Q: The target is the cytochrome c-type biogenesis protein H Ig-like domain-containing protein from Halobacteriovoraceae.

Target sequence: MNIIKLSILSVIMYAAFSVQAESLSGIVNIKGKVPKGTLYIFAKKFGSAMPMPLAVQRIESPKYPVKFMLDESKKMIPSIPFKGPFVIVARISPSGSAMDKTGVEVKTSKPISLGAKDIQLTLIGNQ

Starting binder: MSLDELMREFVELMEEYGEEAFQAFKEFAAEFARERLGKGVAERVVKMIKRFNRDDLSNFLLDLKLKRPEVLEEILREFLEEFRRKHQ

Predicted complex (target, then binder):
Amino acid sequence: MNIIKLSILSVIMYAAFSVQAESLSGIVNIKGKVPKGTLYIFAKKFGSAMPMPLAVQRIESPKYPVKFMLDESKKMIPSIPFKGPFVIVARISPSGSAMDKTGVEVKTSKPISLGAKDIQLTLIGNQ
Amino acid sequence: MSLDELMREFVELMEEYGEEAFQAFKEFAAEFARERLGKGVAERVVKMIKRFNRDDLSNFLLDLKLKRPEVLEEILREFLEEFRRKHQ
């Protein structure tokens, strides 16, 4: 038995079982006065006219800083692959409706790859 | 057809037909509202839908999925049937 071949296969199998490539995670924080309301965190496909986000996390009573993870359990359409590049959006909805844009919003400025950790988003109040 | 399958087909149709499908959906959704809602509520919903940009549409569909998935399913099923019939 060739020990080198077994070692290569073990590394490949170990890497293939990593779940970090299937999620996005980070923190939403605030600065200044922000309105109270539901926090929406979206993963949208970067540069796409797609009529829906790929994944959504909805938090009715956010306590900042908010840790988030967007993974397969948060997919809006389970049968569509959760693949980047992404824009990550955080929005406060005072009424709780996804349609309510009267609060505050922030987006990532550069495309985000699947598996990104420690994404930092700061909602800045209108004061 | 499941809501997941309807949503996937809708996404594919919107990507394939672009602006034509976007405008067709807004017109369909406005008429759907007129047929099923009381006159006053329908008028407000129709005015809102007519002013949607793509982000507004995305937020609207998300809100429906979260709160009234059965309505989203009905809208998408009927829209996809009508759009395909017109584009056979």

A: All structures and binding effects here are computed predictions, not experimental measurements.

Q: What does p.Asp4Glu + p.Met7Val do in the binder's helix 1?

A: Predicted binding is weaker. Glu4 keeps a hydrogen bond to target Ser79's backbone but loses the one to its side chain, and the shorter Val7 no longer reaches target Met52. The start remains the working design.

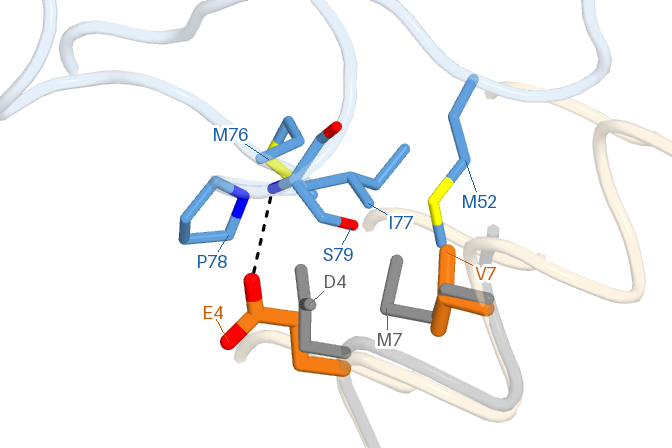
p.Asp4Glu + p.Met7Val near target Met52, Ile77 and Ser79, with old side chains gray, new ones orange and target residues blue. Only one of the repeated predictions is pictured each time, with dashes for its possible hydrogen bonds; only those that persist from model to model count as bonds in the text.

Q: And p.Phe60Ile + p.Asp63Tyr, in helix 4?

A: The modelled interface deteriorates sharply. Both new residues lie against target Met99, but Asp63's hydrogen bonds to target Ser97 and the Ala98 backbone disappear. That loop probably suits a carboxylate better than a bulky ring.

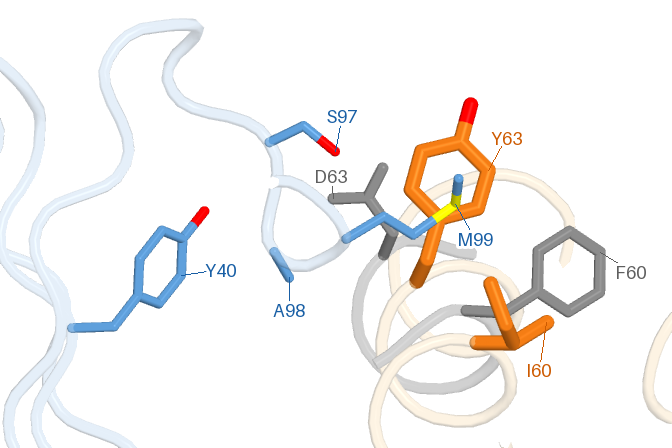
p.Phe60Ile + p.Asp63Tyr beside target Ser97, Ala98 and Met99.

Q: What about p.Asp4Leu + p.Phe10Lys?

A: This is predicted to bind far worse. Leucine cannot make Asp4's hydrogen bonds to target Ser79, and Lys10 gives up the ring's nonpolar contact with target Pro51 and Met52.

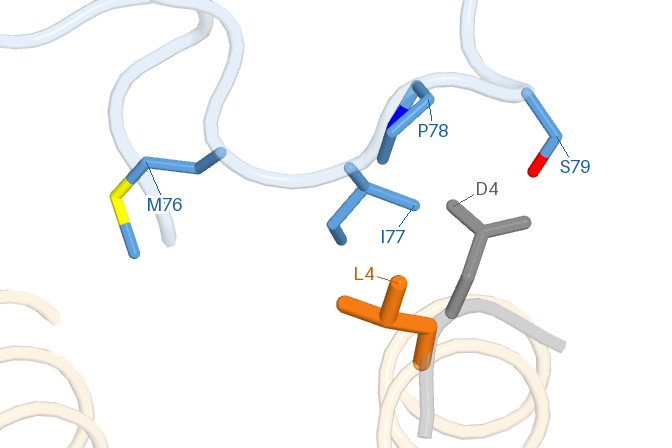
p.Asp4Leu beside target Pro78 and Ser79.

Q: How does p.Met7Glu + p.Asn59Asp fare?

A: It is predicted to bind better and becomes the working design. Glu7 still rests on target Met52 and Ile77. In helix 4, Asp59 turns a hydrogen bond with target Arg91 into salt bridges with both Arg91 and Lys101, a plausible source of the gain.

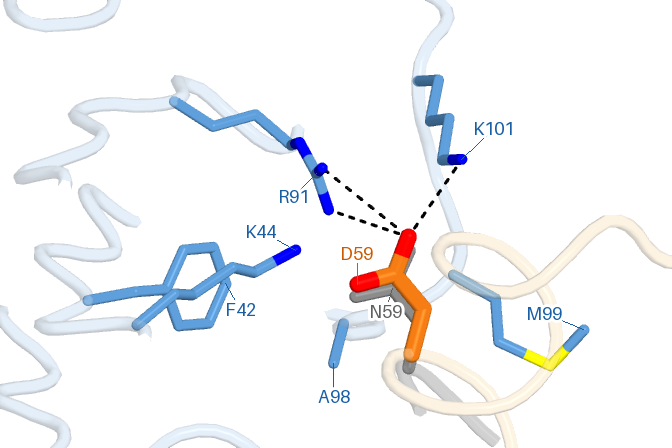
p.Asn59Asp near target Arg91 and Lys101.

Q: What follows from p.Glu7Gln + p.Asp59Asn + p.Leu66Met?

A: Predicted binding weakens. Gln7 keeps the same partners and Met66, in helix 4, gains target Tyr40, but Asn59 forfeits both salt bridges. That fits a preference for negative charge there, without isolating it.

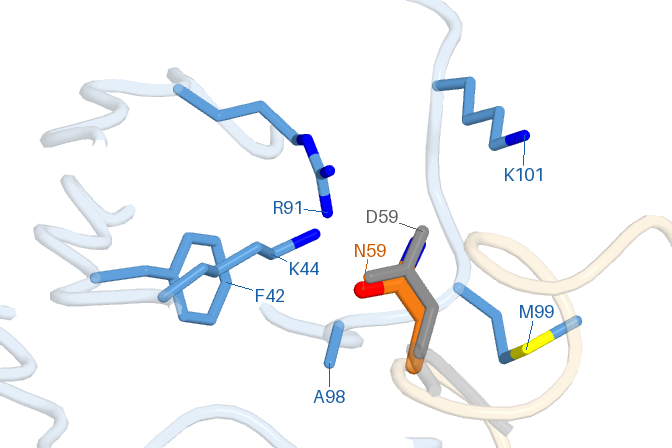
p.Asp59Asn near target Arg91 and Lys101.

Q: And p.Asp63Glu + p.Leu72Tyr?

A: The modelled interface improves, and both mutations join the working design. The longer Glu63 preserves the hydrogen bonds and also settles against target Ser97. In helix 5, Tyr72 covers target Met52, which leucine only grazed. Either could be responsible.

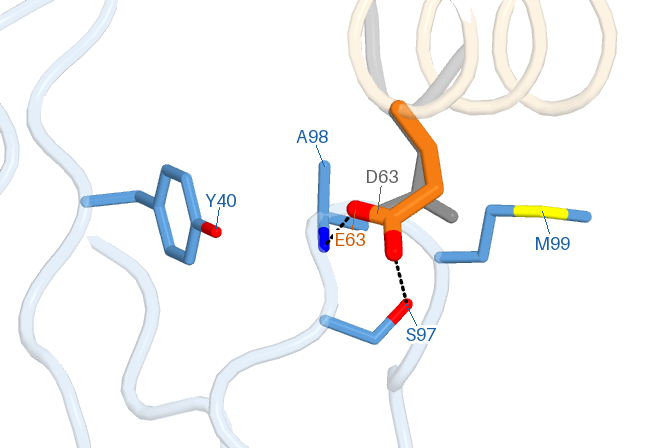
p.Asp63Glu beside target Ser97, Ala98 and Met99.

Q: What happens with p.Glu15Lys + p.Asp56Tyr + p.Lys65Asp?

A: The combination is predicted to be very harmful. Helix 1 loses Glu15's salt bridge to target Lys45 and hydrogen bond to Ser48. Helix 4 loses Asp56's salt bridge to target Lys101 and Lys65's hydrogen bond to the target Met76 backbone.

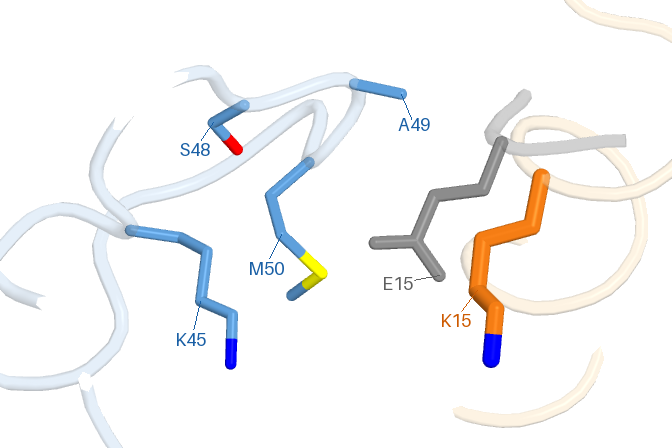
p.Glu15Lys near target Lys45, Ser48 and Met50.

Q: What about p.Arg54His + p.Leu61Asn, both in helix 4?

A: Predicted binding is essentially unchanged, so the working design stands. His54 picks up target Ala49, while Asn61 trades contact with target Met52 for a hydrogen bond to the Pro51 backbone. Binder Glu15 loses its contacts, perhaps cancelling any gain.

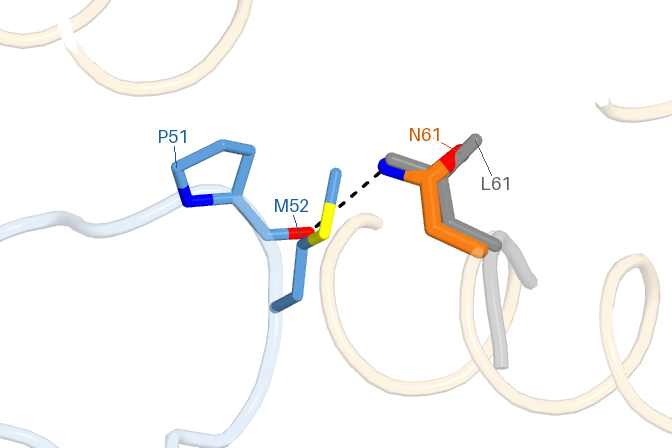
p.Leu61Asn beside target Pro51 and Met52.

Q: How about p.Asp59Trp + p.Phe60Gln + p.Glu63His?

A: It is predicted to bind much worse. Trp59 reaches target Tyr40 and Phe42 but sacrifices the salt bridges. Gln60 stays on target Met99, and His63 loses the bond to target Ala98's backbone. Added bulk apparently cannot replace these polar links.

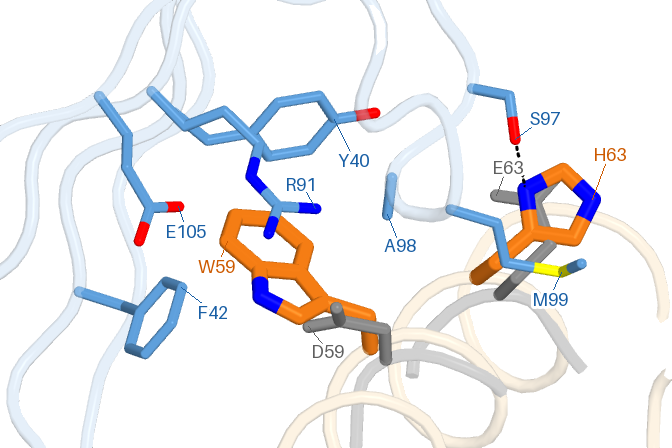
p.Asp59Trp and p.Glu63His near target Phe42, Arg91 and Ser97.

Q: And p.Leu61Asn + p.Glu81Arg?

A: The pair is predicted to be harmless, with no real gain, and is not kept. Asn61 again bonds to target Pro51's backbone as binder Glu15 lets go. Position 81, in helix 5, has no lasting target contact with either residue.

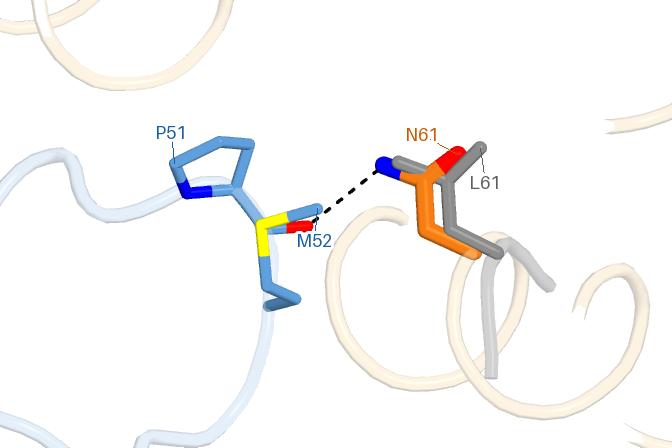
p.Leu61Asn next to target Pro51 and Met52.

Q: What does p.Phe10Asn + p.Ser58Ile + p.Leu61Asn do?

A: Predicted binding is stronger, making this the working design. In helix 4, Ile58 fills space against target Lys44, Pro51, Met52 and Pro53, which serine scarcely reached. Asn10 surrenders the ring's contacts, and Asn61 makes its backbone bond. Since both earlier Asn61 designs were neutral, Ile58 is the likeliest contributor, though it is never tested alone.

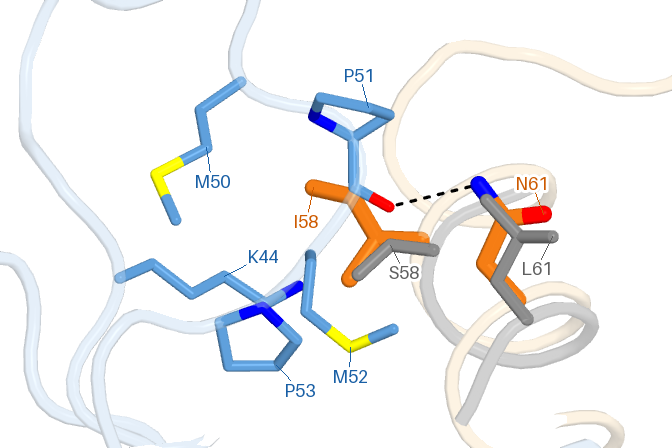
p.Ser58Ile and p.Leu61Asn near target Lys44, Pro51, Met52 and Pro53.

Q: What about p.Asn10Ile + p.Asp55Glu?

A: The modelled interface holds about level, and neither mutation is kept. Ile10 gains target Met52, while position 55, in helix 4, switches its salt bridge from target Lys44 to Lys107.

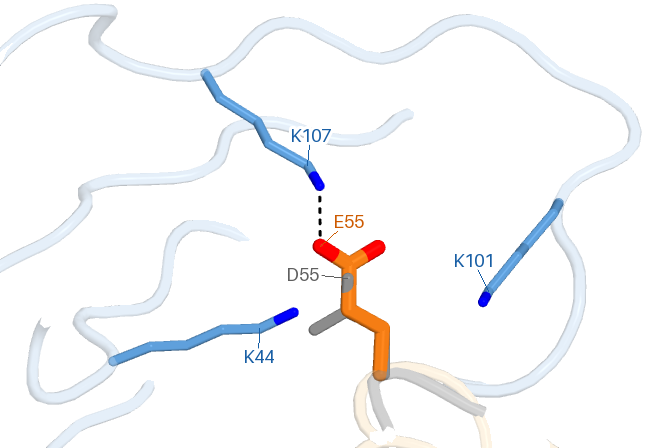
p.Asp55Glu near target Lys44, Lys101 and Lys107.

Q: And p.Asp4Phe + p.Asp55Glu + p.Leu66Asp?

A: Predicted binding is far weaker. Phe4 loses the hydrogen bonds to target Ser79. Glu55 pairs with target Lys44 and Lys107 but nears the like-charged Glu105, and Asp66 only brushes target Arg58. Binder Leu62 also slips off target Phe42 and Met52.

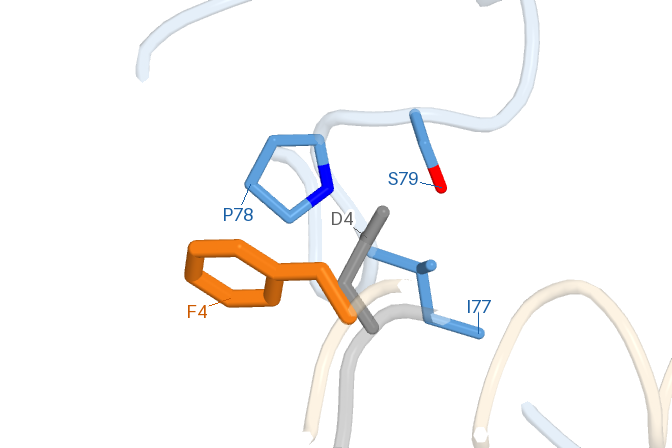
p.Asp4Phe beside target Ile77, Pro78 and Ser79.

Q: How does p.Asp55Glu + p.Leu66Ile fare?

A: It is predicted to bind far worse, which the mutated residues' contacts do not explain. Glu55 bridges target Lys44 and Arg91, and Ile66 stays as peripheral as leucine. Binder Val11 and Met14 lose contacts with the target loop from Ala49 to Pro51, possibly reflecting a shifted fit.

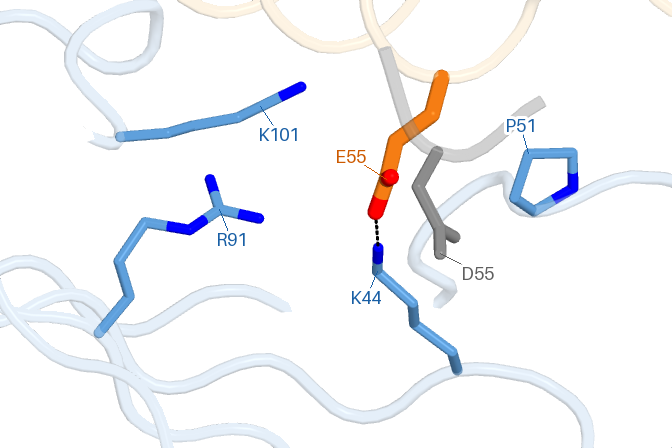
p.Asp55Glu near target Lys44, Arg91 and Lys101.

Q: What comes of p.Arg54Ile + p.Phe60Ile?

A: The modelled interface deteriorates. Position 54 still only skims target Ala49. Ile60 keeps touching target Met99, but binder Met48, Phe52 and Asp59 lose it, so the phenyl ring may help organize that cluster.

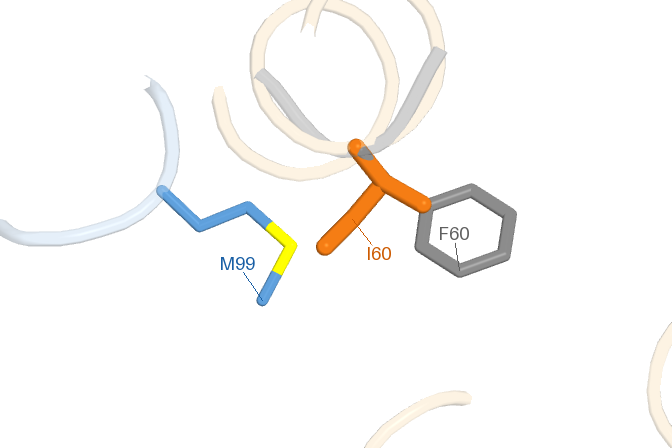
p.Phe60Ile beside target Met99.

Q: And p.Asp59Leu + p.Phe60Arg?

A: These are predicted to be very harmful together. Leu59 touches target Phe42, Arg91 and Ala98 but cannot form salt bridges. Arg60 stays on target Met99, bringing positive charge toward an already basic region.

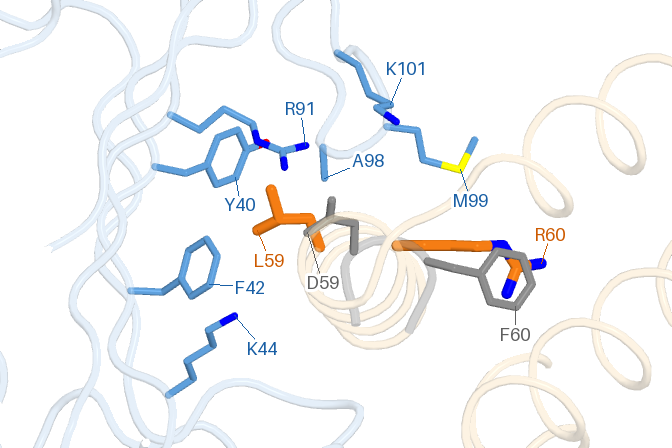
p.Asp59Leu + p.Phe60Arg near target Arg91, Met99 and Lys101.

Q: What about p.Leu62Met + p.Leu66Lys?

A: Predicted binding is far weaker, and no reliable bound arrangement emerges, so the new contacts are unknown. Leu62 had nestled among target Phe42, Met52, Pro53, Val56, Met76 and Ala98. Methionine may fit that pocket poorly, or target Arg58 may repel Lys66.

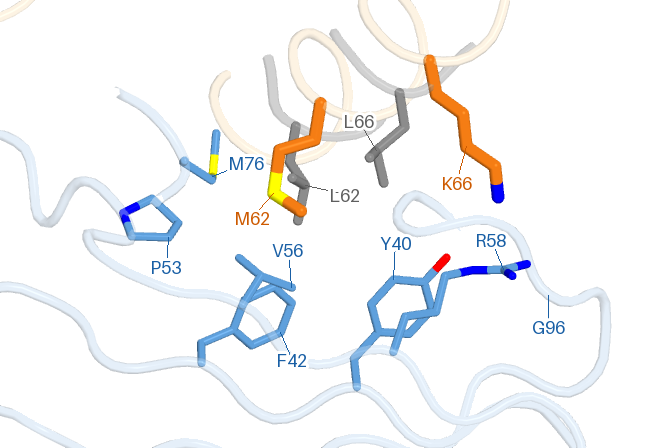
p.Leu62Met + p.Leu66Lys near target Phe42, Val56, Arg58 and Met76.

Q: Which design is best overall?

A: The one carrying p.Met7Glu + p.Phe10Asn + p.Ser58Ile + p.Asn59Asp + p.Leu61Asn + p.Asp63Glu + p.Leu72Tyr. It is predicted to bind far better than the start, with a confidently modelled interface.

Final binder: MSLDELERENVELMEEYGEEAFQAFKEFAAEFARERLGKGVAERVVKMIKRFNRDDLIDFNLELKLKRPEVYEEILREFLEEFRRKHQ

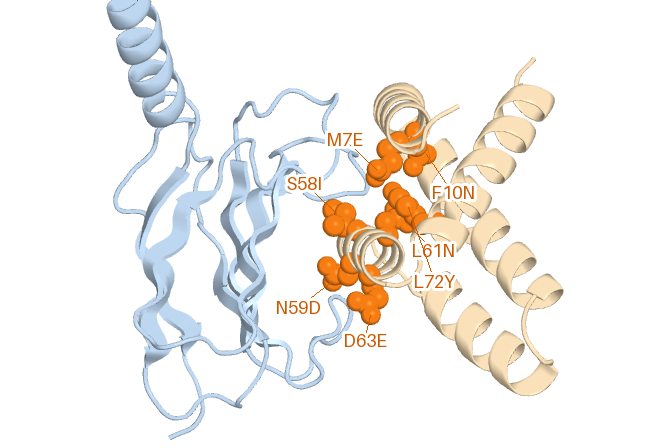
The final complex, with the target pale blue, the binder pale orange and side chains that differ from the start as orange spheres.

Q: What does this target want from a binder?

A: Mutations came in groups, so individual roles are inferred. The predictions favor a nonpolar core on binder helix 4: Leu62 in the pocket by target Phe42, Ile58 against target Pro51 to Pro53, and Phe60 on target Met99. Binder Tyr72 adds aromatic cover for target Met52.

Around that core, they favor binder Asp55, Asp56 and Asp59 facing the positive charges of target Lys44, Arg91 and Lys101. Hydrogen bonds hold the edges: binder Asp4 to target Ser79, Glu63 to target Ser97 and Ala98, and Lys65 to the target Met76 backbone.

Binder positions 10 and 61 can accept asparagine. The predictions argue against removing the acids at 4, 59 or 63, reversing charges at 15 and 65, or replacing Phe60, Leu62 or Leu66, even though Leu66 hardly meets the target.